# Shaping a nanobody against a helical patch of a bacterial ATPase

The surface that this nanobody covers is built from two helical stretches of a bacterial ATPase and the loops leading into them. It offers nonpolar patches of methionine, proline and leucine, bordered by positively charged arginines. Every structure and binding outcome here is a computational prediction, and none is an experimental measurement.

The target sequence, possibly a single domain of the protein: MSHVIALMEKEAGLGYRLAGVDVRETPTPGEMGRQAMSLSRDPGVRLVILDEEIFRGLPEALQRTLEESRSPLYVPVPSLPLRKGAPRPEEYVARLIRRAVGYQIRIRR

The starting nanobody (VHH), 114 residues long: QVQLQESGGGLVQAGGSLRLSCAASGSTEKIYLMGWYRQAPGKQREFVAISDGEEPFYAGSVKGRFTISRDNAKNTVYLQMNSLEPEDTAVYYCNVLSSDDYYWGQGTQVTVSA

Predicted complex (target, then binder):
Amino acid sequence: MSHVIALMEKEAGLGYRLAGVDVRETPTPGEMGRQAMSLSRDPGVRLVILDEEIFRGLPEALQRTLEESRSPLYVPVPSLPLRKGAPRPEEYVARLIRRAVGYQIRIRR
Amino acid sequence: QVQLQESGGGLVQAGGSLRLSCAASGSTEKIYLMGWYRQAPGKQREFVAISDGEEPFYAGSVKGRFTISRDNAKNTVYLQMNSLEPEDTAVYYCNVLSSDDYYWGQGTQVTVSA
């Protein structure tokens, strides 16, 4: 049974919350790093979505370590502006989750 | 601002042990993670171990041989390195990750002779 957590600042998380994703507010690289490490020890967590802008504020060696993790899978994603031109936030988030699941399947080979 | 003072590096024969220390001073209230990274000549800096004060997380290459610990009262992180191998030869860097930034120590050389 997979559990999906999103780590990002409050406004970036709104679309994920509308799609029913558990969002943990991590407005800074330090808070994101702490949460990411804590989640690595939780066997119920399969996928962690990270706001890419904040994630890139971590030391590069730590970024590589998290990107190589297979359980849970850490997936940095670009910040999504909740605005015009794009589908509803729910549709966008569902699309991102489907890509993240596909990425996990590819890596598990 | 956070300042880091590393110590404990040196030369040791394979199979030996060393203990590294890193003391943080300055604005230490917002420290989330303290840890160790290393860089061998001609290689990228790589992750070794980090601690949030509760449980450690290790790179696979050092798990079981290295132990990280923290003394929060002294804002100091330690790396106990056992069963050292020549491939552990590197400059070891302390890192402190605060809310908005991270800070590196100057590095301490560890050399493991065959």

Numbering runs sequentially along each chain and follows no antibody scheme. In the starting model, the binder's first two variable loops, CDR1 and CDR2, face the target helix that carries Gly30, Arg34, Met37 and Arg41. CDR3 reaches target Thr28, Gly30, Leu58 and Pro59, while the framework lies against Pro59, Ala61, Arg64 and Thr65.

Each step makes one substitution in the template, meaning the best binder so far.

## 1. Pro56Thr

Pro56Thr is predicted to be severely damaging. The CDR2 proline only grazes target Arg41, yet with threonine the binder can no longer be placed reliably. Proline restricts the backbone and may be holding this loop in shape. The starting design remains the template.

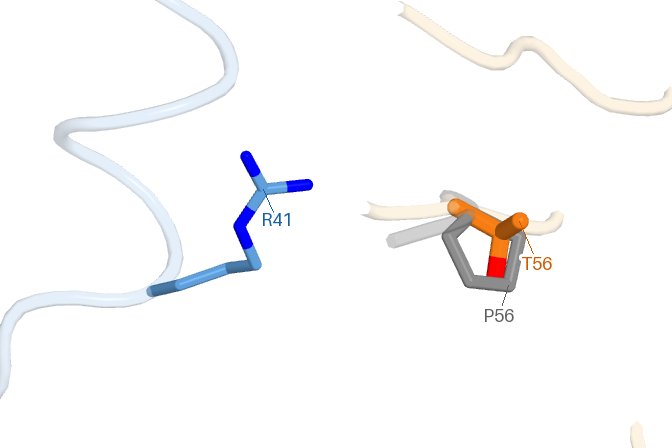
Pro56Thr overlaid on the template's pose, with the old side chain in gray, the new one in orange and target Arg41 in blue. These views use one predicted model apiece and draw its polar contacts as dashes; the description keeps to bonds found in a majority of the models.

## 2. Leu97Trp

In CDR3, Leu97Trp is also predicted to be strongly damaging. The leucine rests against target Gly30, whereas the tryptophan variant has no dependable binding mode. Glycine lets a partner come close to the helix backbone, and a bulky double ring may not fit there.

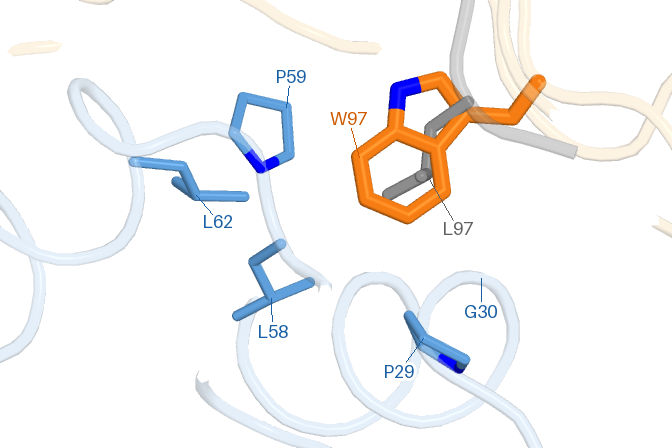
Leu97Trp among target Pro29, Gly30, Leu58, Pro59 and Leu62.

## 3. Asp52Trp

The prediction for Asp52Trp is that it is very damaging. This CDR2 aspartate forms a salt bridge with target Arg41, and the variant yields no convincing complex. Tryptophan both removes the charge and adds bulk, so either could be responsible.

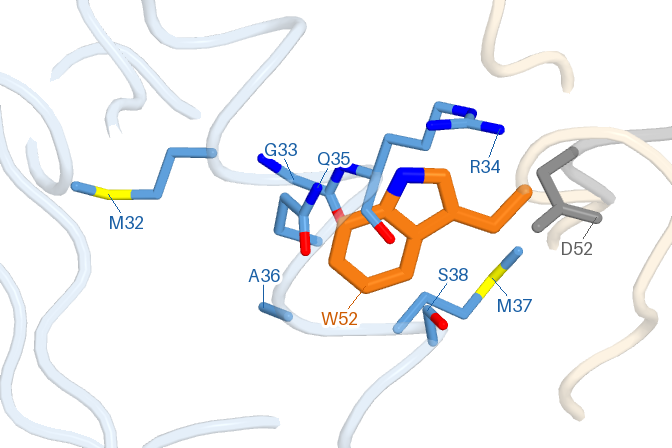
Asp52Trp overlaid on the template's pose, beside target Met32 through Ser38.

## 4. Ser98Asn

Ser98Asn is predicted to be damaging, though less severely. The CDR3 serine only brushes target Gly30, and asparagine leaves the binder's placement uncertain. So faint a contact does not explain the loss.

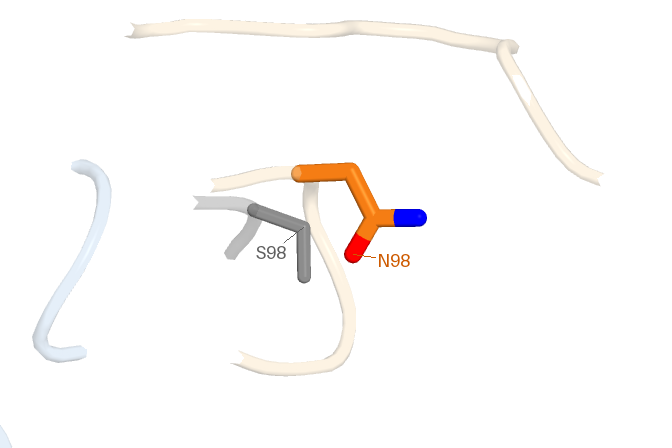
Ser98Asn overlaid on the template's pose, with no target residue near enough to draw.

## 5. Tyr102Ser

Tyr102Ser is predicted to be highly advantageous. The CDR3 tyrosine lies against target Leu58 and Pro59, while serine makes no lasting contact. Binder Leu97 now reaches Pro59, and in CDR1, Tyr32 loses its packing with target Arg34 and Leu33 with target Met37.

Removing the ring may let the binder settle differently, which suggests that a residue can touch the target without helping. The Ser102 variant becomes the template.

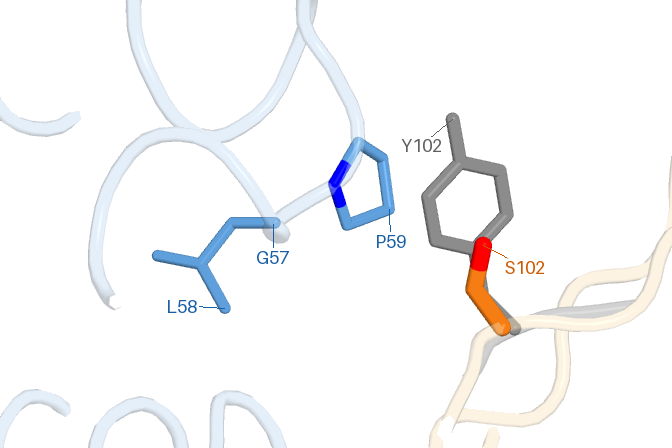
Tyr102Ser beside target Gly57, Leu58 and Pro59.

## 6. Pro56Thr

On the template carrying Ser102, Pro56Thr is again predicted to be severely damaging. Proline still only skims target Arg41, and the threonine variant again lacks a trustworthy placement. The change in CDR3 has apparently not made CDR2 more forgiving.

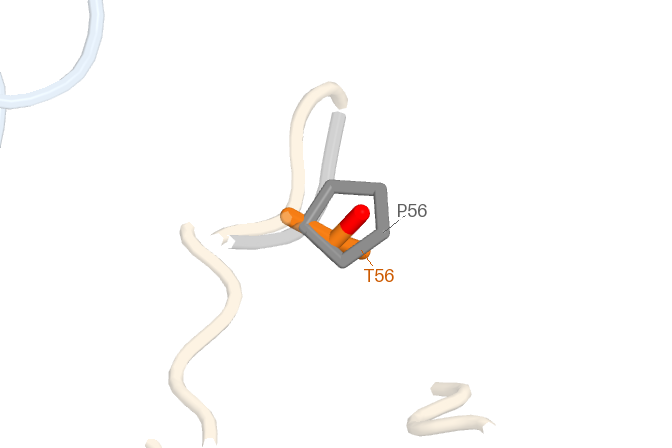
Pro56Thr overlaid on the template's pose, with no target residue within drawing range.

## 7. Asp52Lys

The charge reversal Asp52Lys is predicted to be strongly damaging. Lysine cannot reproduce the aspartate's salt bridge with target Arg41, and no reliable complex emerges. Repulsion from the nearby arginines is plausible, but the simplest inference covering both lysine and tryptophan is that the negative charge matters.

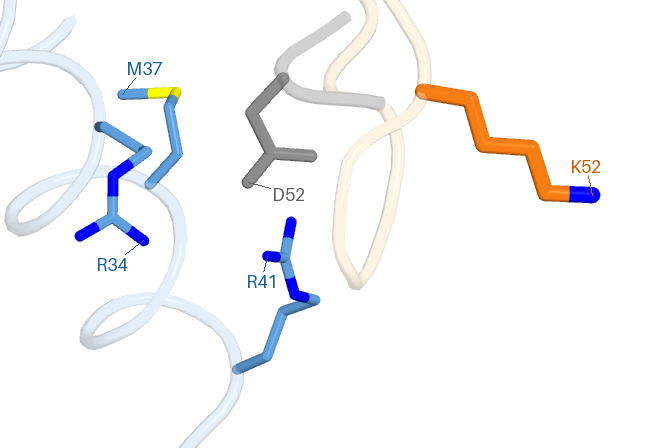
Asp52Lys overlaid on the template's pose, near target Arg34, Met37 and Arg41.

## 8. Ser99Tyr

Ser99Tyr is predicted to be tolerated, with no real gain or loss. Both serine and tyrosine make only glancing contact with target Thr28, so this CDR3 position seems to have room for a ring but little use for one. The template keeps serine.

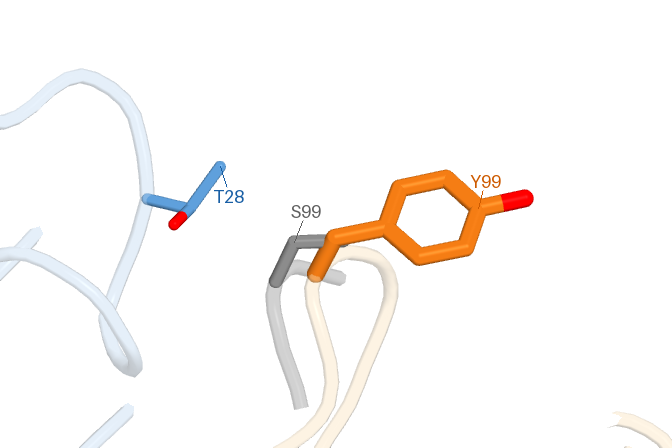
Ser99Tyr next to target Thr28.

## 9. Pro56Ile

A heavily damaging effect is predicted for Pro56Ile. Where proline hardly meets target Arg41, isoleucine makes a backbone hydrogen bond to it, but the binder's framework residues Tyr37 and Phe47 both lose their packing against target Leu62. A local gain may therefore come with a poorer fit across the interface.

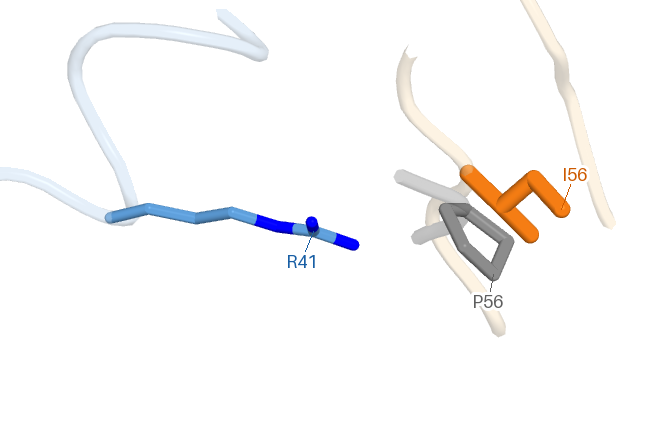
Pro56Ile next to target Arg41.

## 10. Leu97Tyr

Leu97Tyr is predicted to be damaging. Leucine sits against target Pro59. Tyrosine keeps that contact, adds Pro29 and Gly30, and hydrogen-bonds to the backbone of Gly57. Elsewhere, binder Leu33 gains target Gly30, while binder Tyr37 loses target Leu62.

These richer contacts do not readily explain the decline. Together with the tryptophan result, it suggests that large aromatic side chains suit this spot poorly.

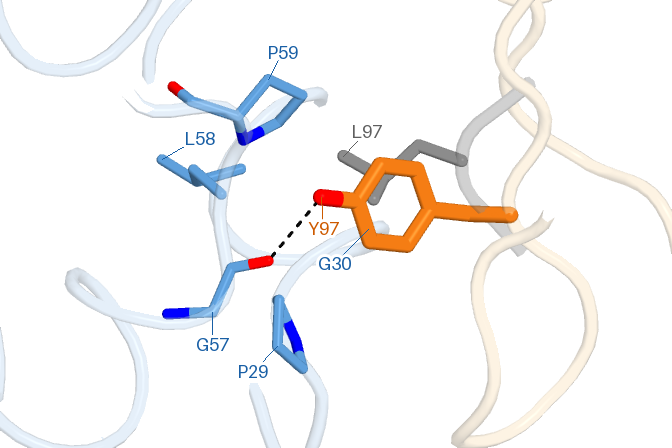
Leu97Tyr among target Pro29, Gly30, Gly57, Leu58 and Pro59.

## 11. Ile31Asp

In CDR1, Ile31Asp is predicted to be advantageous. Isoleucine has no persistent contact, whereas aspartate lightly touches target Arg34. Binder Asp52 gains packing against target Met37, and binder Tyr37 loses it against Leu62.

An acid near an arginine may help even without a salt bridge, since charges attract beyond contact distance. Asp31 joins Ser102 in the template.

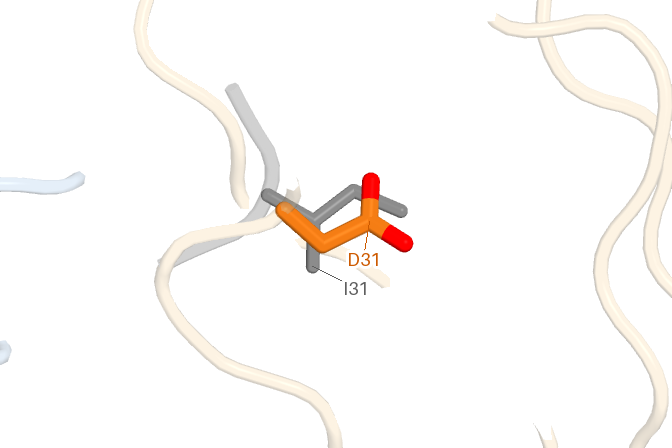
Ile31Asp, with no target residue close enough to show.

## 12. Ser99Asn

Ser99Asn comes out as neutral in the prediction. Asparagine rests more fully against target Thr28 than serine does, but packing is lost between binder Leu33 and target Arg34, and between binder Asp52 and target Met37. These changes may cancel out, and serine stays.

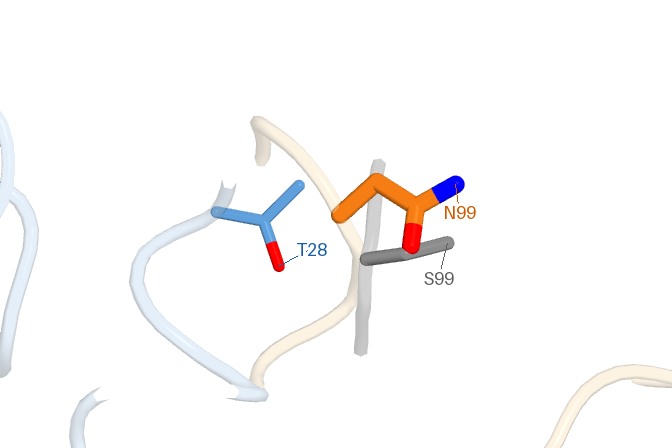
Ser99Asn beside target Thr28.

## 13. Pro56Thr

With Asp31 and Ser102 in place, Pro56Thr is predicted to be advantageous. The proline's faint touch on target Arg41 gives way to hydrogen bonds from both the backbone and the side chain of threonine. Binder Glu55 gains packing against target Met37 and Ser38, and binder Phe57 against target Leu62.

This template differs from that of step 6 only by Ile31Asp, so the effect of threonine depends on position 31. Perhaps the aspartate steadies an orientation in which CDR2 can give up proline's rigidity and use a hydroxyl. Thr56 is carried forward.

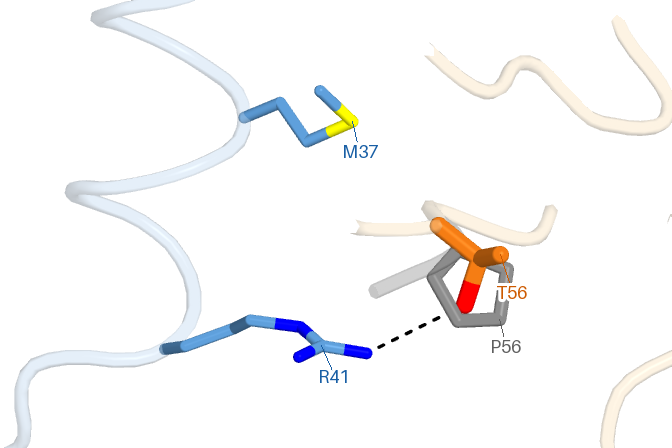
Pro56Thr with target Met37 and Arg41.

## 14. Glu55Asp

Glu55Asp is predicted to be tolerated, without benefit. The shorter CDR2 acid keeps target Met37 but loses Ser38, while binder Tyr37 regains target Leu62. With the charge preserved, length seems to matter little, and the template retains glutamate.

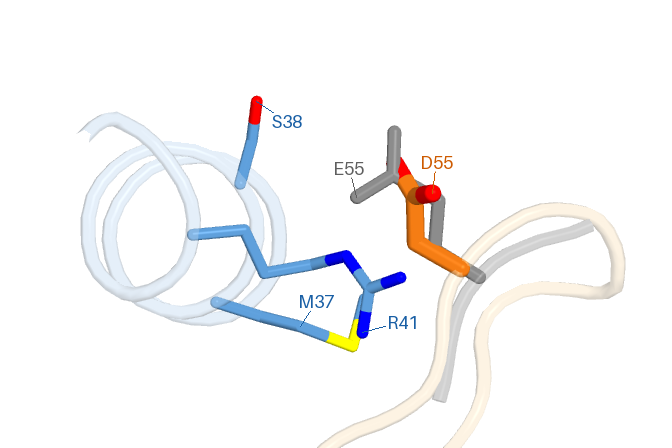
Glu55Asp near target Met37, Ser38 and Arg41.

## 15. Asp31Leu

Asp31Leu is predicted to be severely damaging. Leucine gives up the light contact with target Arg34, and the losses extend to CDR2: Glu55 no longer lies against target Met37 and Ser38, nor Phe57 against target Ser40. As in steps 1 and 6, Thr56 paired with a nonpolar residue at position 31 fares badly, supporting the idea that Asp31 helps position the binder.

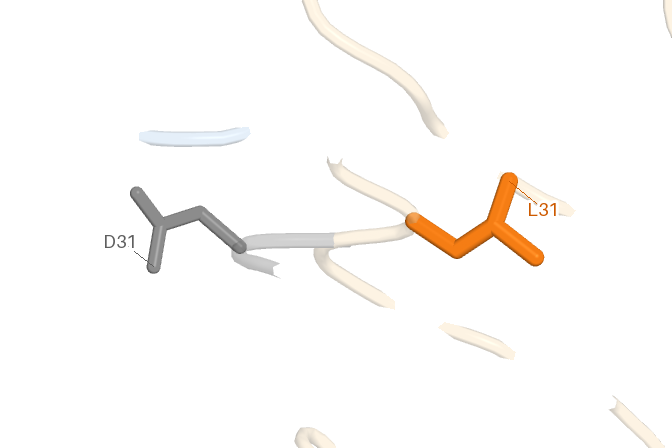
Asp31Leu with the template overlaid on the variant's pose and no target residue near enough to draw.

## 16. Asp100Gln

For Asp100Gln, the predicted effect is damaging. Neither side chain at this CDR3 position makes a sustained contact with the target, so contacts offer no explanation. The acid might contribute through loop shape or long-range attraction, and it stays in the template.

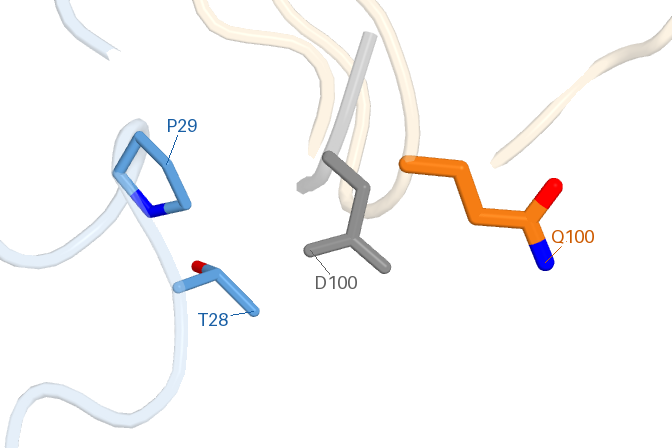
Asp100Gln with target Thr28 and Pro29.

## The resulting design

The best design is the template from step 13, carrying Ile31Asp, Pro56Thr and Tyr102Ser. It is predicted to be a large improvement on the start, although confidence in its modelled interface is only moderate.

Its sequence: QVQLQESGGGLVQAGGSLRLSCAASGSTEKDYLMGWYRQAPGKQREFVAISDGEETFYAGSVKGRFTISRDNAKNTVYLQMNSLEPEDTAVYYCNVLSSDDSYWGQGTQVTVSA

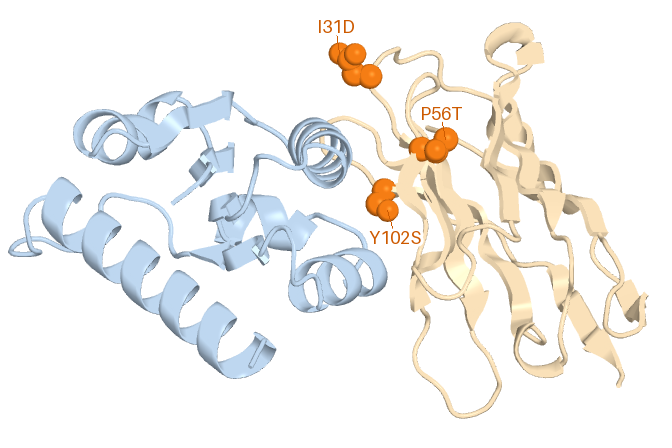
The whole final complex, with the target in pale blue, the binder in pale orange and the Ile31Asp, Pro56Thr and Tyr102Ser side chains as orange spheres.

## What this target wants from a binder

The predictions favor nonpolar packing bordered by acidic and hydrogen-bonding groups. In the final model, the binder's aromatic Phe57 spans target Met37, Ser40, Leu62, Thr65 and Leu66, with binder Ile50 also on Met37 and Leu33 on target Gly33 and Arg34. The framework aromatics Tyr37, Phe47 and Trp104 together cover target Pro59, Ala61, Leu62 and Thr65, while framework Gln44 and Arg45 meet target Arg64. None of these binder positions is varied, so their value is inferred from contacts alone.

Facing the target's arginines, the predictions favor aspartate at binder position 52, whose salt bridge is with Arg34 in the final model, and aspartate at 31. Threonine at 56, hydrogen-bonded to target Arg41, is favored only alongside Asp31. Without that acid, proline does best. Either acid serves at 55.

In CDR3, they favor leucine at 97 against target Pro29 and Gly30, small serines at 98 and 102, and aspartate at 100, while 99 is permissive. They argue against large aromatics at 97, tyrosine at 102, a bulky or positive residue at 52, and a nonpolar one at 31.